The binder covered a largely acidic surface on a glutamate ligase domain-containing protein from Hymenobacter. This surface was formed mostly by helices, together with a short strand and neighbouring loops.

Target sequence: MPSGSKTPGRMNSYKFPKFEVIVDYAHNTAGITKFAEFMEATTATRKIGVISGLGDRRDEDTLNFARIAGRIFDEVVLRQNDDLRGKSAEFLREIMERGLRLDKPDLPITYIEDEMESIDYVLESAPEGAVITLLTEDISATLAKLDEFESLVDAAQ

The starting design was a 72-residue minibinder that contacted the target through two helices.

Starting sequence: PSKKKLIKLIEYRIKRITSLRKHIRKYIRKLRNSGSEYNRKIYRKQIKNLAVRLAKNAAKAFKLIIALAEAA

Folding the sequences together gives this model.
Amino acid sequence: MPSGSKTPGRMNSYKFPKFEVIVDYAHNTAGITKFAEFMEATTATRKIGVISGLGDRRDEDTLNFARIAGRIFDEVVLRQNDDLRGKSAEFLREIMERGLRLDKPDLPITYIEDEMESIDYVLESAPEGAVITLLTEDISATLAKLDEFESLVDAAQ
Amino acid sequence: PSKKKLIKLIEYRIKRITSLRKHIRKYIRKLRNSGSEYNRKIYRKQIKNLAVRLAKNAAKAFKLIIALAEAA
């Protein structure tokens, strides 16, 4: 049984020569708060988050989640879930952008709707020493993409 | 790298190029169909970013293809 409060449950980590990737799919205020504590202790040249809002949350909860995420990351890629649970993609994007920038008005935000493209983007663009966090909807596809990337890094060496 | 590793890297770059072209077409369609200037600004920025990444992946594929030809 895990005993610490340093990481959210269900976290996966990939350590590449250039950067590290953390994968999680829990998207609530308690989980992101514990993750913030973990990330505060983490040394990185840039902390990058690939995140989305969830349509089945109260708007206030989405805003609070985004605010905490904004404090954690030096830049965010805002993606879109396939299942919006009845909310418009534009509406969720607006709440997320507002929350992300409450404490960092100049936080860089890149919008990449497609989850797999958002992952490819950060794998291609992240600087050396970065810690990339993927708060993912499709965990299986995300892990498969990271396994593929690991194989490519091995082939390039 | 071996020929086998070069082929693997080339195949990856081709796959990335194919995906980037698909997404560029999608955002061009969204840009054309949008009535919102705010959304059109986002779509234009997405298209530009995708185009830059397409060019970078194409350049990497070119270098790998040349390396494979020289290894042959």

All structures and binding outcomes described here were computed, not measured. Each variant was compared with the parent sequence, the best design up to that point. Residues numbered up to 72 are the binder's, and all higher numbers are the target's.

## Variant 1

Lys5Asn, Lys15Arg and Tyr38Ser were introduced together. In the first helix, Lys5 had rested on target Ala155 and Lys15 had formed a salt bridge with Glu148; in the second, Tyr38 had hydrogen-bonded to Glu97. The modelled interface improved, and this variant became the parent sequence. Asn5 and Arg15 kept the same partners, while Ser38 only grazed Glu90 and Arg93. Arginine's broad guanidinium group may have held Glu148 better, but no replacement could be credited individually.

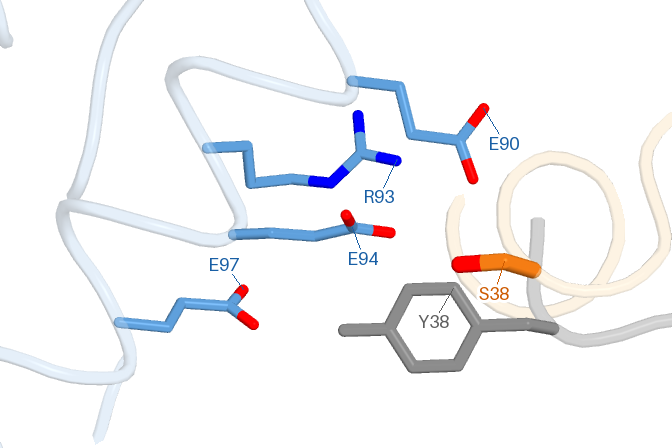
Tyr38Ser near Glu90, Arg93, Glu94 and Glu97, with the old side chain gray, the new one orange and target residues blue. The close-ups each come from a single predicted structure, whose polar contacts are dashed; only those that persist from model to model count as bonds in the text.

## Variant 2

Lys30Pro replaced a lysine paired with target Glu113, and Ser36Arg a loop serine at the fringe of Glu90. The variant ranked lower. Neither new residue held a lasting contact, and the binder adopted a different pose, possibly because proline disturbed the first helix.

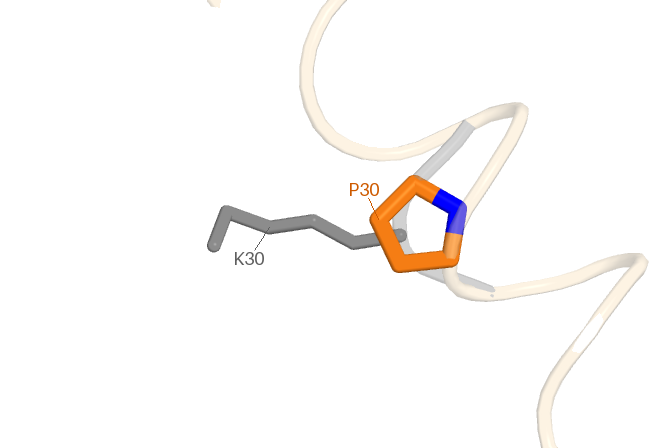
Lys30Pro, with the old binder overlaid on the new pose and no target residue close enough to draw.

## Variant 3

Arg15Leu alone replaced the binder's salt-bridge partner for Glu148. It was predicted to be severely damaging. Leucine, shorter and uncharged, found no stable partner, which suggested that this ion pair was an important anchor.

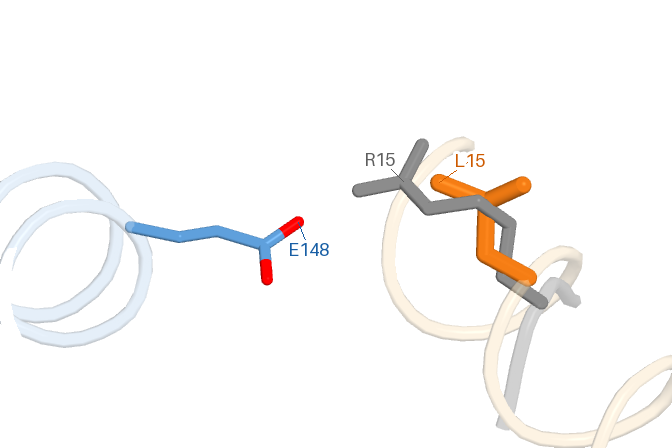
Arg15Leu beside target Glu148.

## Variant 4

Arg53Met altered a second-helix residue that had bridged to target Glu117 and Glu124 and lain against Tyr121. The modelled interaction got stronger, and the replacement was carried forward. Met53 retained the Tyr121 contact, while binder Arg13 took up a salt bridge with Glu124. A flexible, nonpolar side chain probably suited the aromatic ring, and with binder Arg16 already serving both glutamates, another charge may have been redundant.

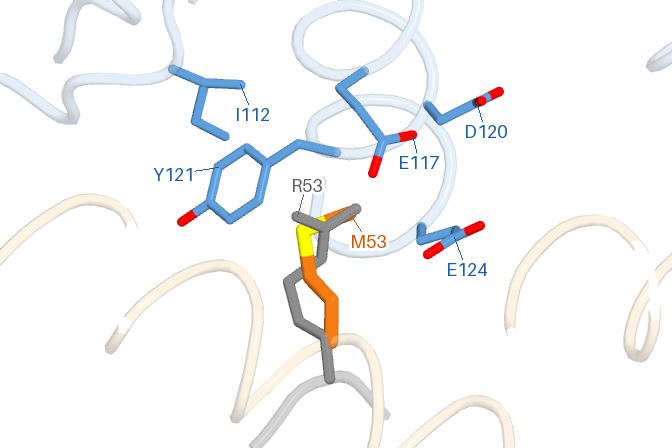
Arg53Met among target Ile112, Glu117, Asp120, Tyr121 and Glu124.

## Variant 5

Leu9Phe changed a residue nestled against target Leu152, Ala155 and Ala156, while Arg15Thr changed the partner of Glu148. The modelled interface deteriorated sharply. Phe9 touched the alanines but not Leu152, and Thr15 made no persistent contact. Given variant 3, losing the arginine could have been explanation enough.

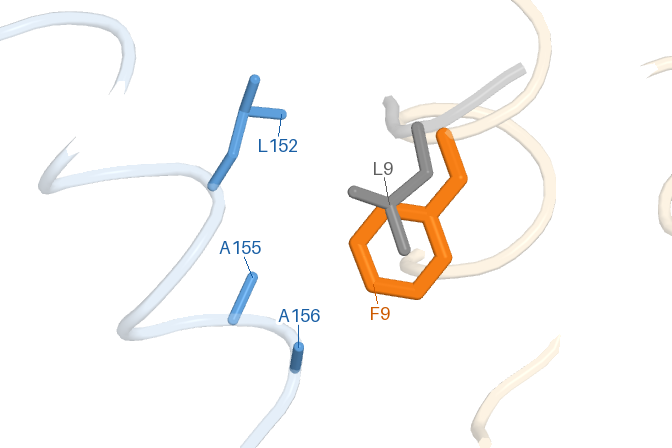
Leu9Phe against target Leu152, Ala155 and Ala156.

## Variant 6

Tyr27Ala removed a ring that had touched and hydrogen-bonded to target Glu113, and Ile42Val shortened a side chain lying on Arg93 and Tyr111. The pair was predicted to be advantageous and entered the parent sequence. Val42 kept both contacts, and Ala27 had none. Binder Tyr43 now hydrogen-bonded to Glu113, and His23 to Asp114, so the reduced bulk may have let neighbours settle against this target loop.

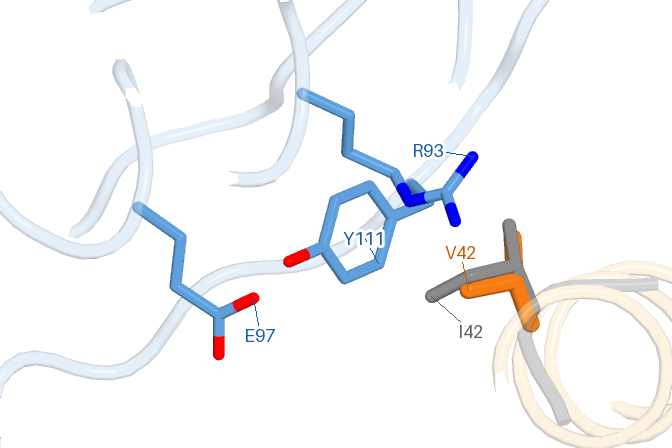
Ile42Val near target Arg93, Glu97 and Tyr111.

## Variant 7

Lys8Leu, His23Ala and Tyr43Phe removed groups that had hydrogen-bonded to target Ser151, Asp114 and Glu113, respectively; His23 had also touched Glu117. The combination was predicted to be tolerated, but without a gain it was not kept. All these bonds disappeared, although Ala23 still met Glu117. A new salt bridge from binder Lys26 to Glu113 may have compensated.

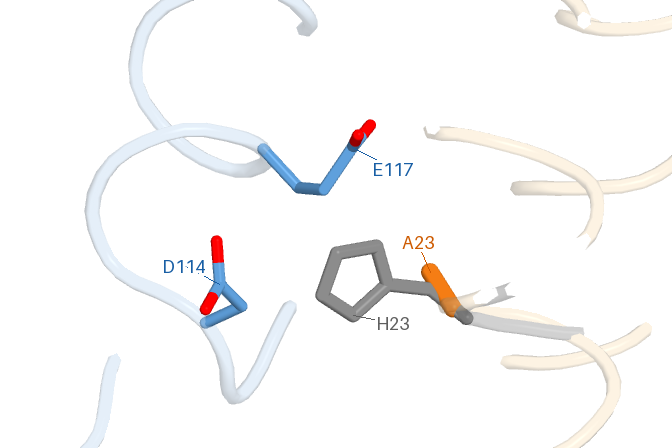
His23Ala beside target Asp114 and Glu117.

## Variant 8

Ser19Leu, Leu20Gln and Asn39Phe came next. Ser19 had hydrogen-bonded to target Glu117, which Leu20 only brushed, and Asn39 had touched Glu90 and hydrogen-bonded to Arg93. This variant ranked far lower. Leu19 and Gln20 scarcely reached Glu117, and Phe39 kept only the Glu90 contact. Placing nonpolar groups beside charged residues was a plausible cost, though the replacements were not tested separately.

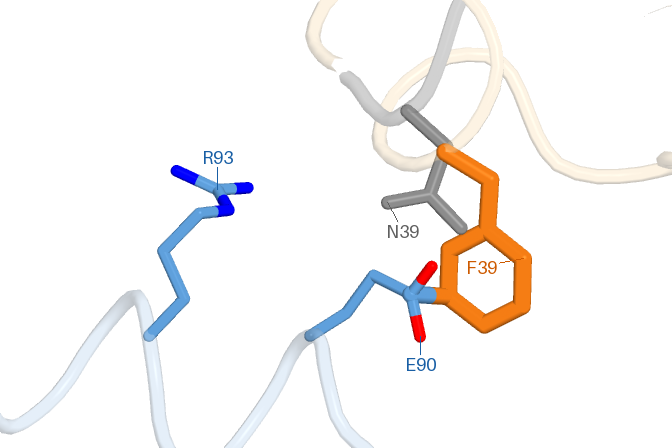
Asn39Phe beside target Glu90 and Arg93.

## Variant 9

Arg13Gln altered a salt-bridge partner of target Glu124, and Leu50Ile a residue in contact with Ile112. The modelled interaction got weaker. Neither new side chain engaged the target consistently. The lost charge may have mattered, as may isoleucine's branching near the backbone, which changes where its nonpolar bulk sits.

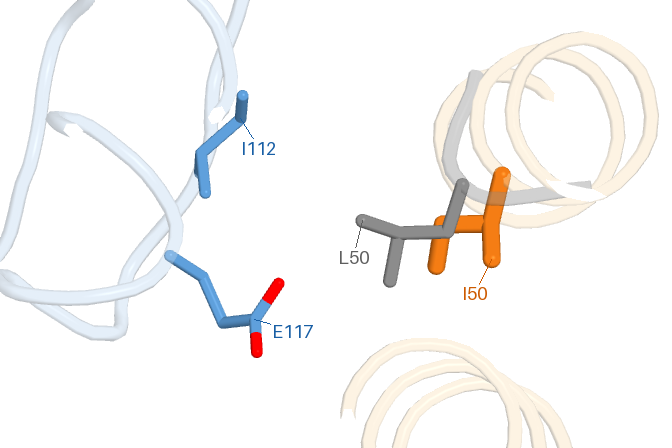
Leu50Ile near target Ile112 and Glu117.

## Variant 10

Val42Tyr put an aromatic ring where valine had met target Arg93 and Tyr111. The ranking was essentially unchanged, and valine stayed. Tyr42 contacted the same residues, suggesting a site open enough to accept extra bulk without rewarding it.

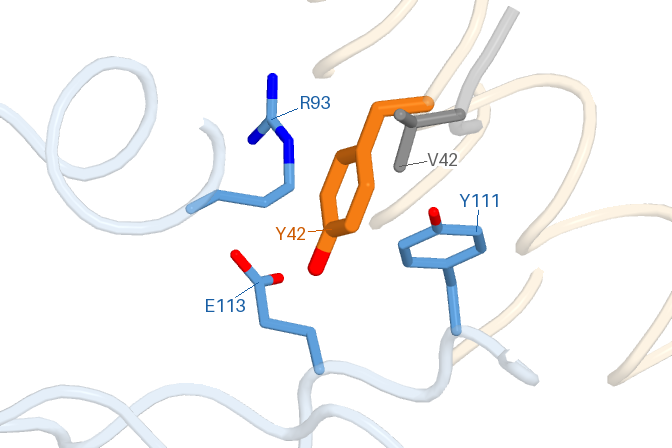
Val42Tyr near target Arg93, Tyr111 and Glu113.

## Variant 11

Lys30Glu reversed the charge of a residue paired with target Glu113. The modelled interface held about level, and the parent sequence was retained. Glu30 did not engage the target, but binder Lys26 bridged to Glu113, apparently standing in for the missing lysine.

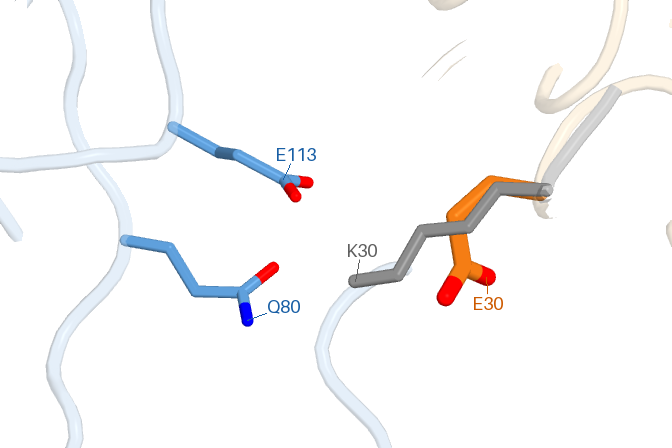
Lys30Glu near target Gln80 and Glu113.

## Variant 12

Arg15Lys, Arg16Tyr and Lys30Arg changed the binder's salt-bridge partners for Glu148, for the Glu117–Asp120–Glu124 cluster, and for Glu113, respectively. Together they were predicted to be highly damaging. The pose shifted, and only Arg30 kept its bridge; Tyr16 lay against Asp120, Tyr121 and Glu124. Leaving that acidic cluster without Arg16 was probably costly. Lysine at 15 had reached Glu148 in the starting design, so its failure here may have reflected the shift.

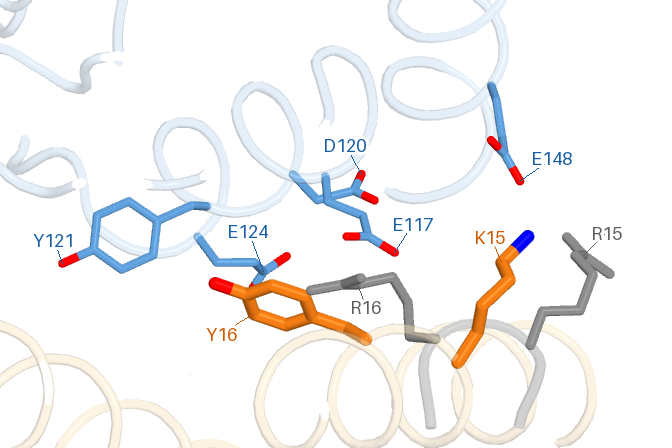
Arg16Tyr and Arg15Lys facing target Glu117, Asp120, Tyr121, Glu124 and Glu148.

## Variant 13

His23Arg replaced a contact with target Asp114 and Glu117, and Asn57Phe a second-helix hydrogen bond to Glu124. The modelled interaction became much weaker. Arg23 gained a salt bridge with Asp114, but Phe57 merely leaned on Glu124, which also lost its bridge to binder Arg16. A nonpolar ring beside that carboxylate may have outweighed the new ion pair.

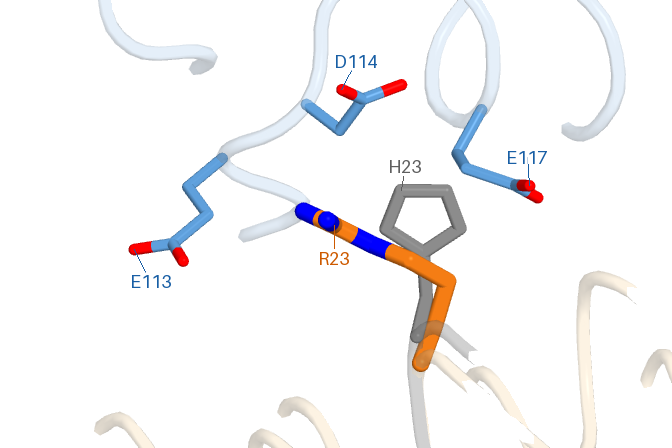
His23Arg near target Glu113, Asp114 and Glu117.

## Variant 14

Leu9Val shortened the residue on target Leu152, Ala155 and Ala156, and Lys30Ile removed a charge paired with Glu113. Both were predicted to be tolerated in combination, though they were not adopted. Val9 still covered the nonpolar patch, and Lys26 again took over Glu113. The Arg13 bridge to Glu124 also lapsed, suggesting that it was not indispensable.

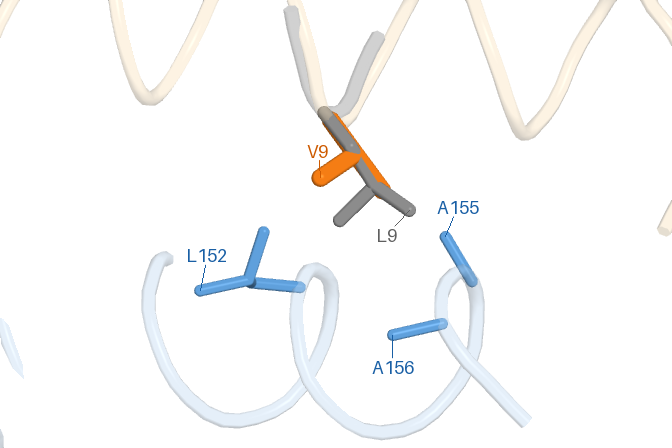
Leu9Val against target Leu152, Ala155 and Ala156.

## Variant 15

Ser19Glu replaced a hydrogen-bond partner of target Glu117, and Val42Leu enlarged the residue on Arg93 and Tyr111. The variant ranked alongside the parent sequence, which stayed in place. Leu42 preserved its contacts, while Glu19 brought negative charge close to Glu117 and Asp120. The contacts did not clearly explain why this apparent repulsion cost so little.

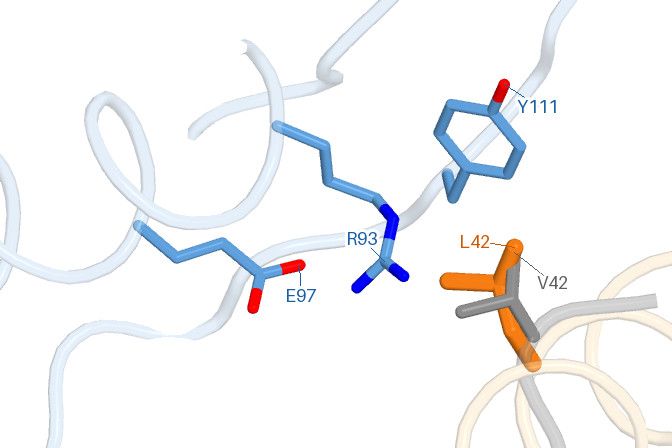
Val42Leu near target Arg93, Glu97 and Tyr111.

## Variant 16

Arg15Tyr changed the partner of target Glu148, and Met53Ser a residue lying across Tyr121 and Glu124. A steep deterioration of the modelled interface followed. Tyr15 hydrogen-bonded to Lys145 instead, and Ser53 no longer held the target. Both the lost ion pair and the lost packing probably contributed.

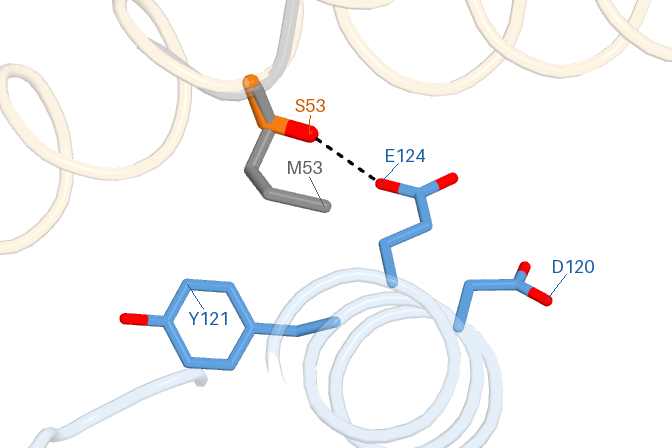
Met53Ser near target Asp120, Tyr121 and Glu124.

## Variant 17

Lys45Gln altered a second-helix residue with no regular target partner. The modelled interaction was about as strong as before, and the replacement was not kept. Gln45 touched Tyr111 and hydrogen-bonded to the backbone of Ile109 and Tyr111. Such bonds may simply have replaced those the strand would make with water.

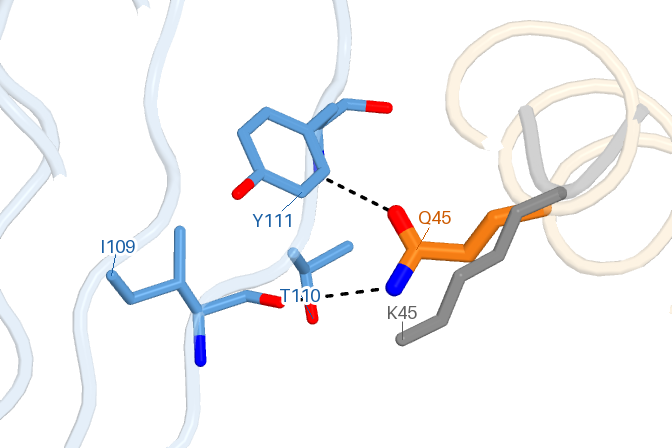
Lys45Gln beside target Ile109, Thr110 and Tyr111.

## Variant 18

Leu9Phe, Ser19Pro and Asn39Asp affected contacts with the target's Leu152 patch, Glu117, and the Glu90–Arg93 pair, respectively. The variant ranked far lower. The binder could not be placed reliably, so no new contacts could be assigned. Proline within the first helix and an added negative charge near Glu90 were both plausible liabilities.

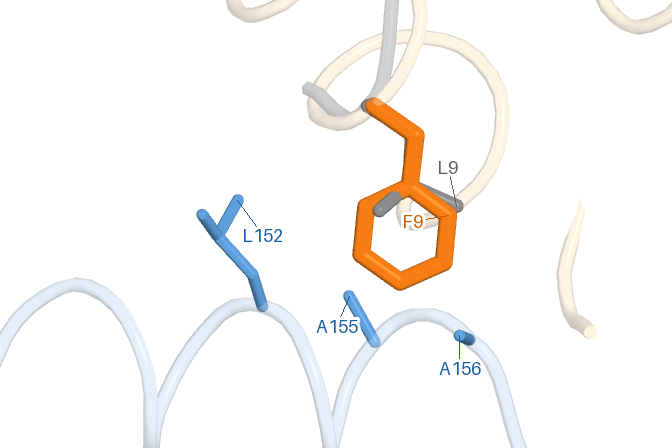
Leu9Phe near target Leu152, Ala155 and Ala156, with the variant overlaid on the earlier pose.

## Variant 19

Asn5Lys, His23Asn and Gln46Gly were combined. Asn5 had touched target Ala155, His23 had engaged Asp114 and Glu117, and Gln46 had lain on Ile112 while hydrogen-bonding to the Glu113 backbone. The set was predicted to be very damaging. Lys5 kept its contact and Asn23 bonded to Glu117, but Gly46 lost both partners. Since alanine at 23 had been tolerated, suspicion fell more on glycine, which lacks a side chain and tends to loosen helices.

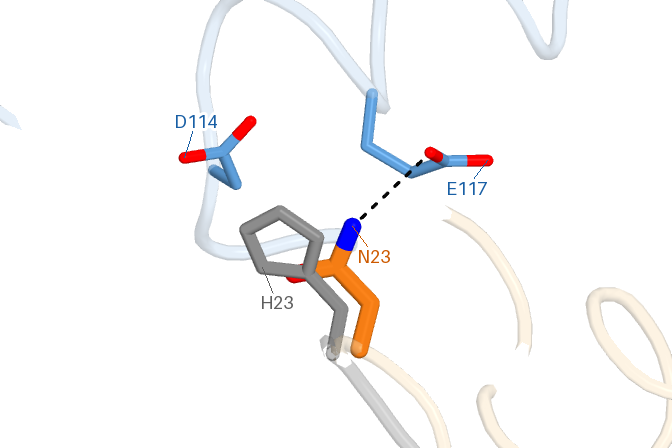
His23Asn beside target Asp114 and Glu117.

## The preferences of this surface

The best design was variant 6, carrying Lys5Asn, Lys15Arg, Tyr27Ala, Tyr38Ser, Ile42Val and Arg53Met. It ranked far higher than the starting design, and its interface was predicted with confidence.

Final sequence: PSKKNLIKLIEYRIRRITSLRKHIRKAIRKLRNSGSESNRKVYRKQIKNLAVMLAKNAAKAFKLIIALAEAA

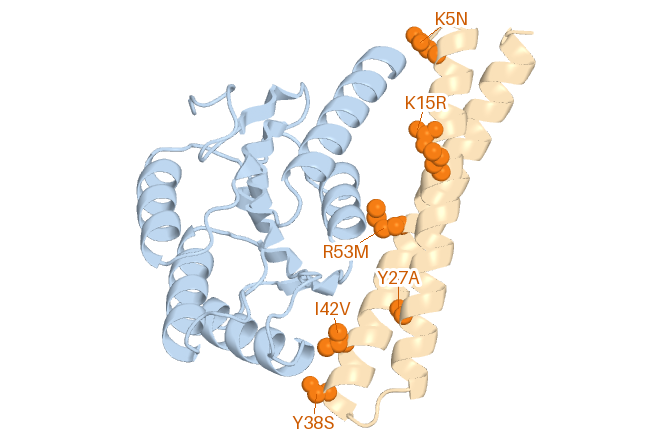
The final complex, with the target pale blue, the binder pale orange and side chains differing from the start as orange spheres.

On the binder's first helix, the predictions favored arginine at 15 for target Glu148 and, on less direct evidence, at 16 for Glu117, Asp120 and Glu124. Leucine or valine at 9 suited the Leu152 patch. On the second helix, they favored methionine at 53 against Tyr121, the only gain traced to a single replacement. Combined variants also supported retaining Leu50 and Gln46 against Ile112, and polar asparagines at 39 and 57 beside Arg93 and Glu124.

Position 42 accepted several hydrophobic side chains, and the charge at 30 appeared dispensable with Lys26 nearby. The predictions disfavored uncharged residues at 15 and, more tentatively, helical proline or glycine and aromatic rings in place of polar partners for the target's acids. Additional hydrogen bonds or salt bridges did not by themselves ensure a stronger modelled interaction.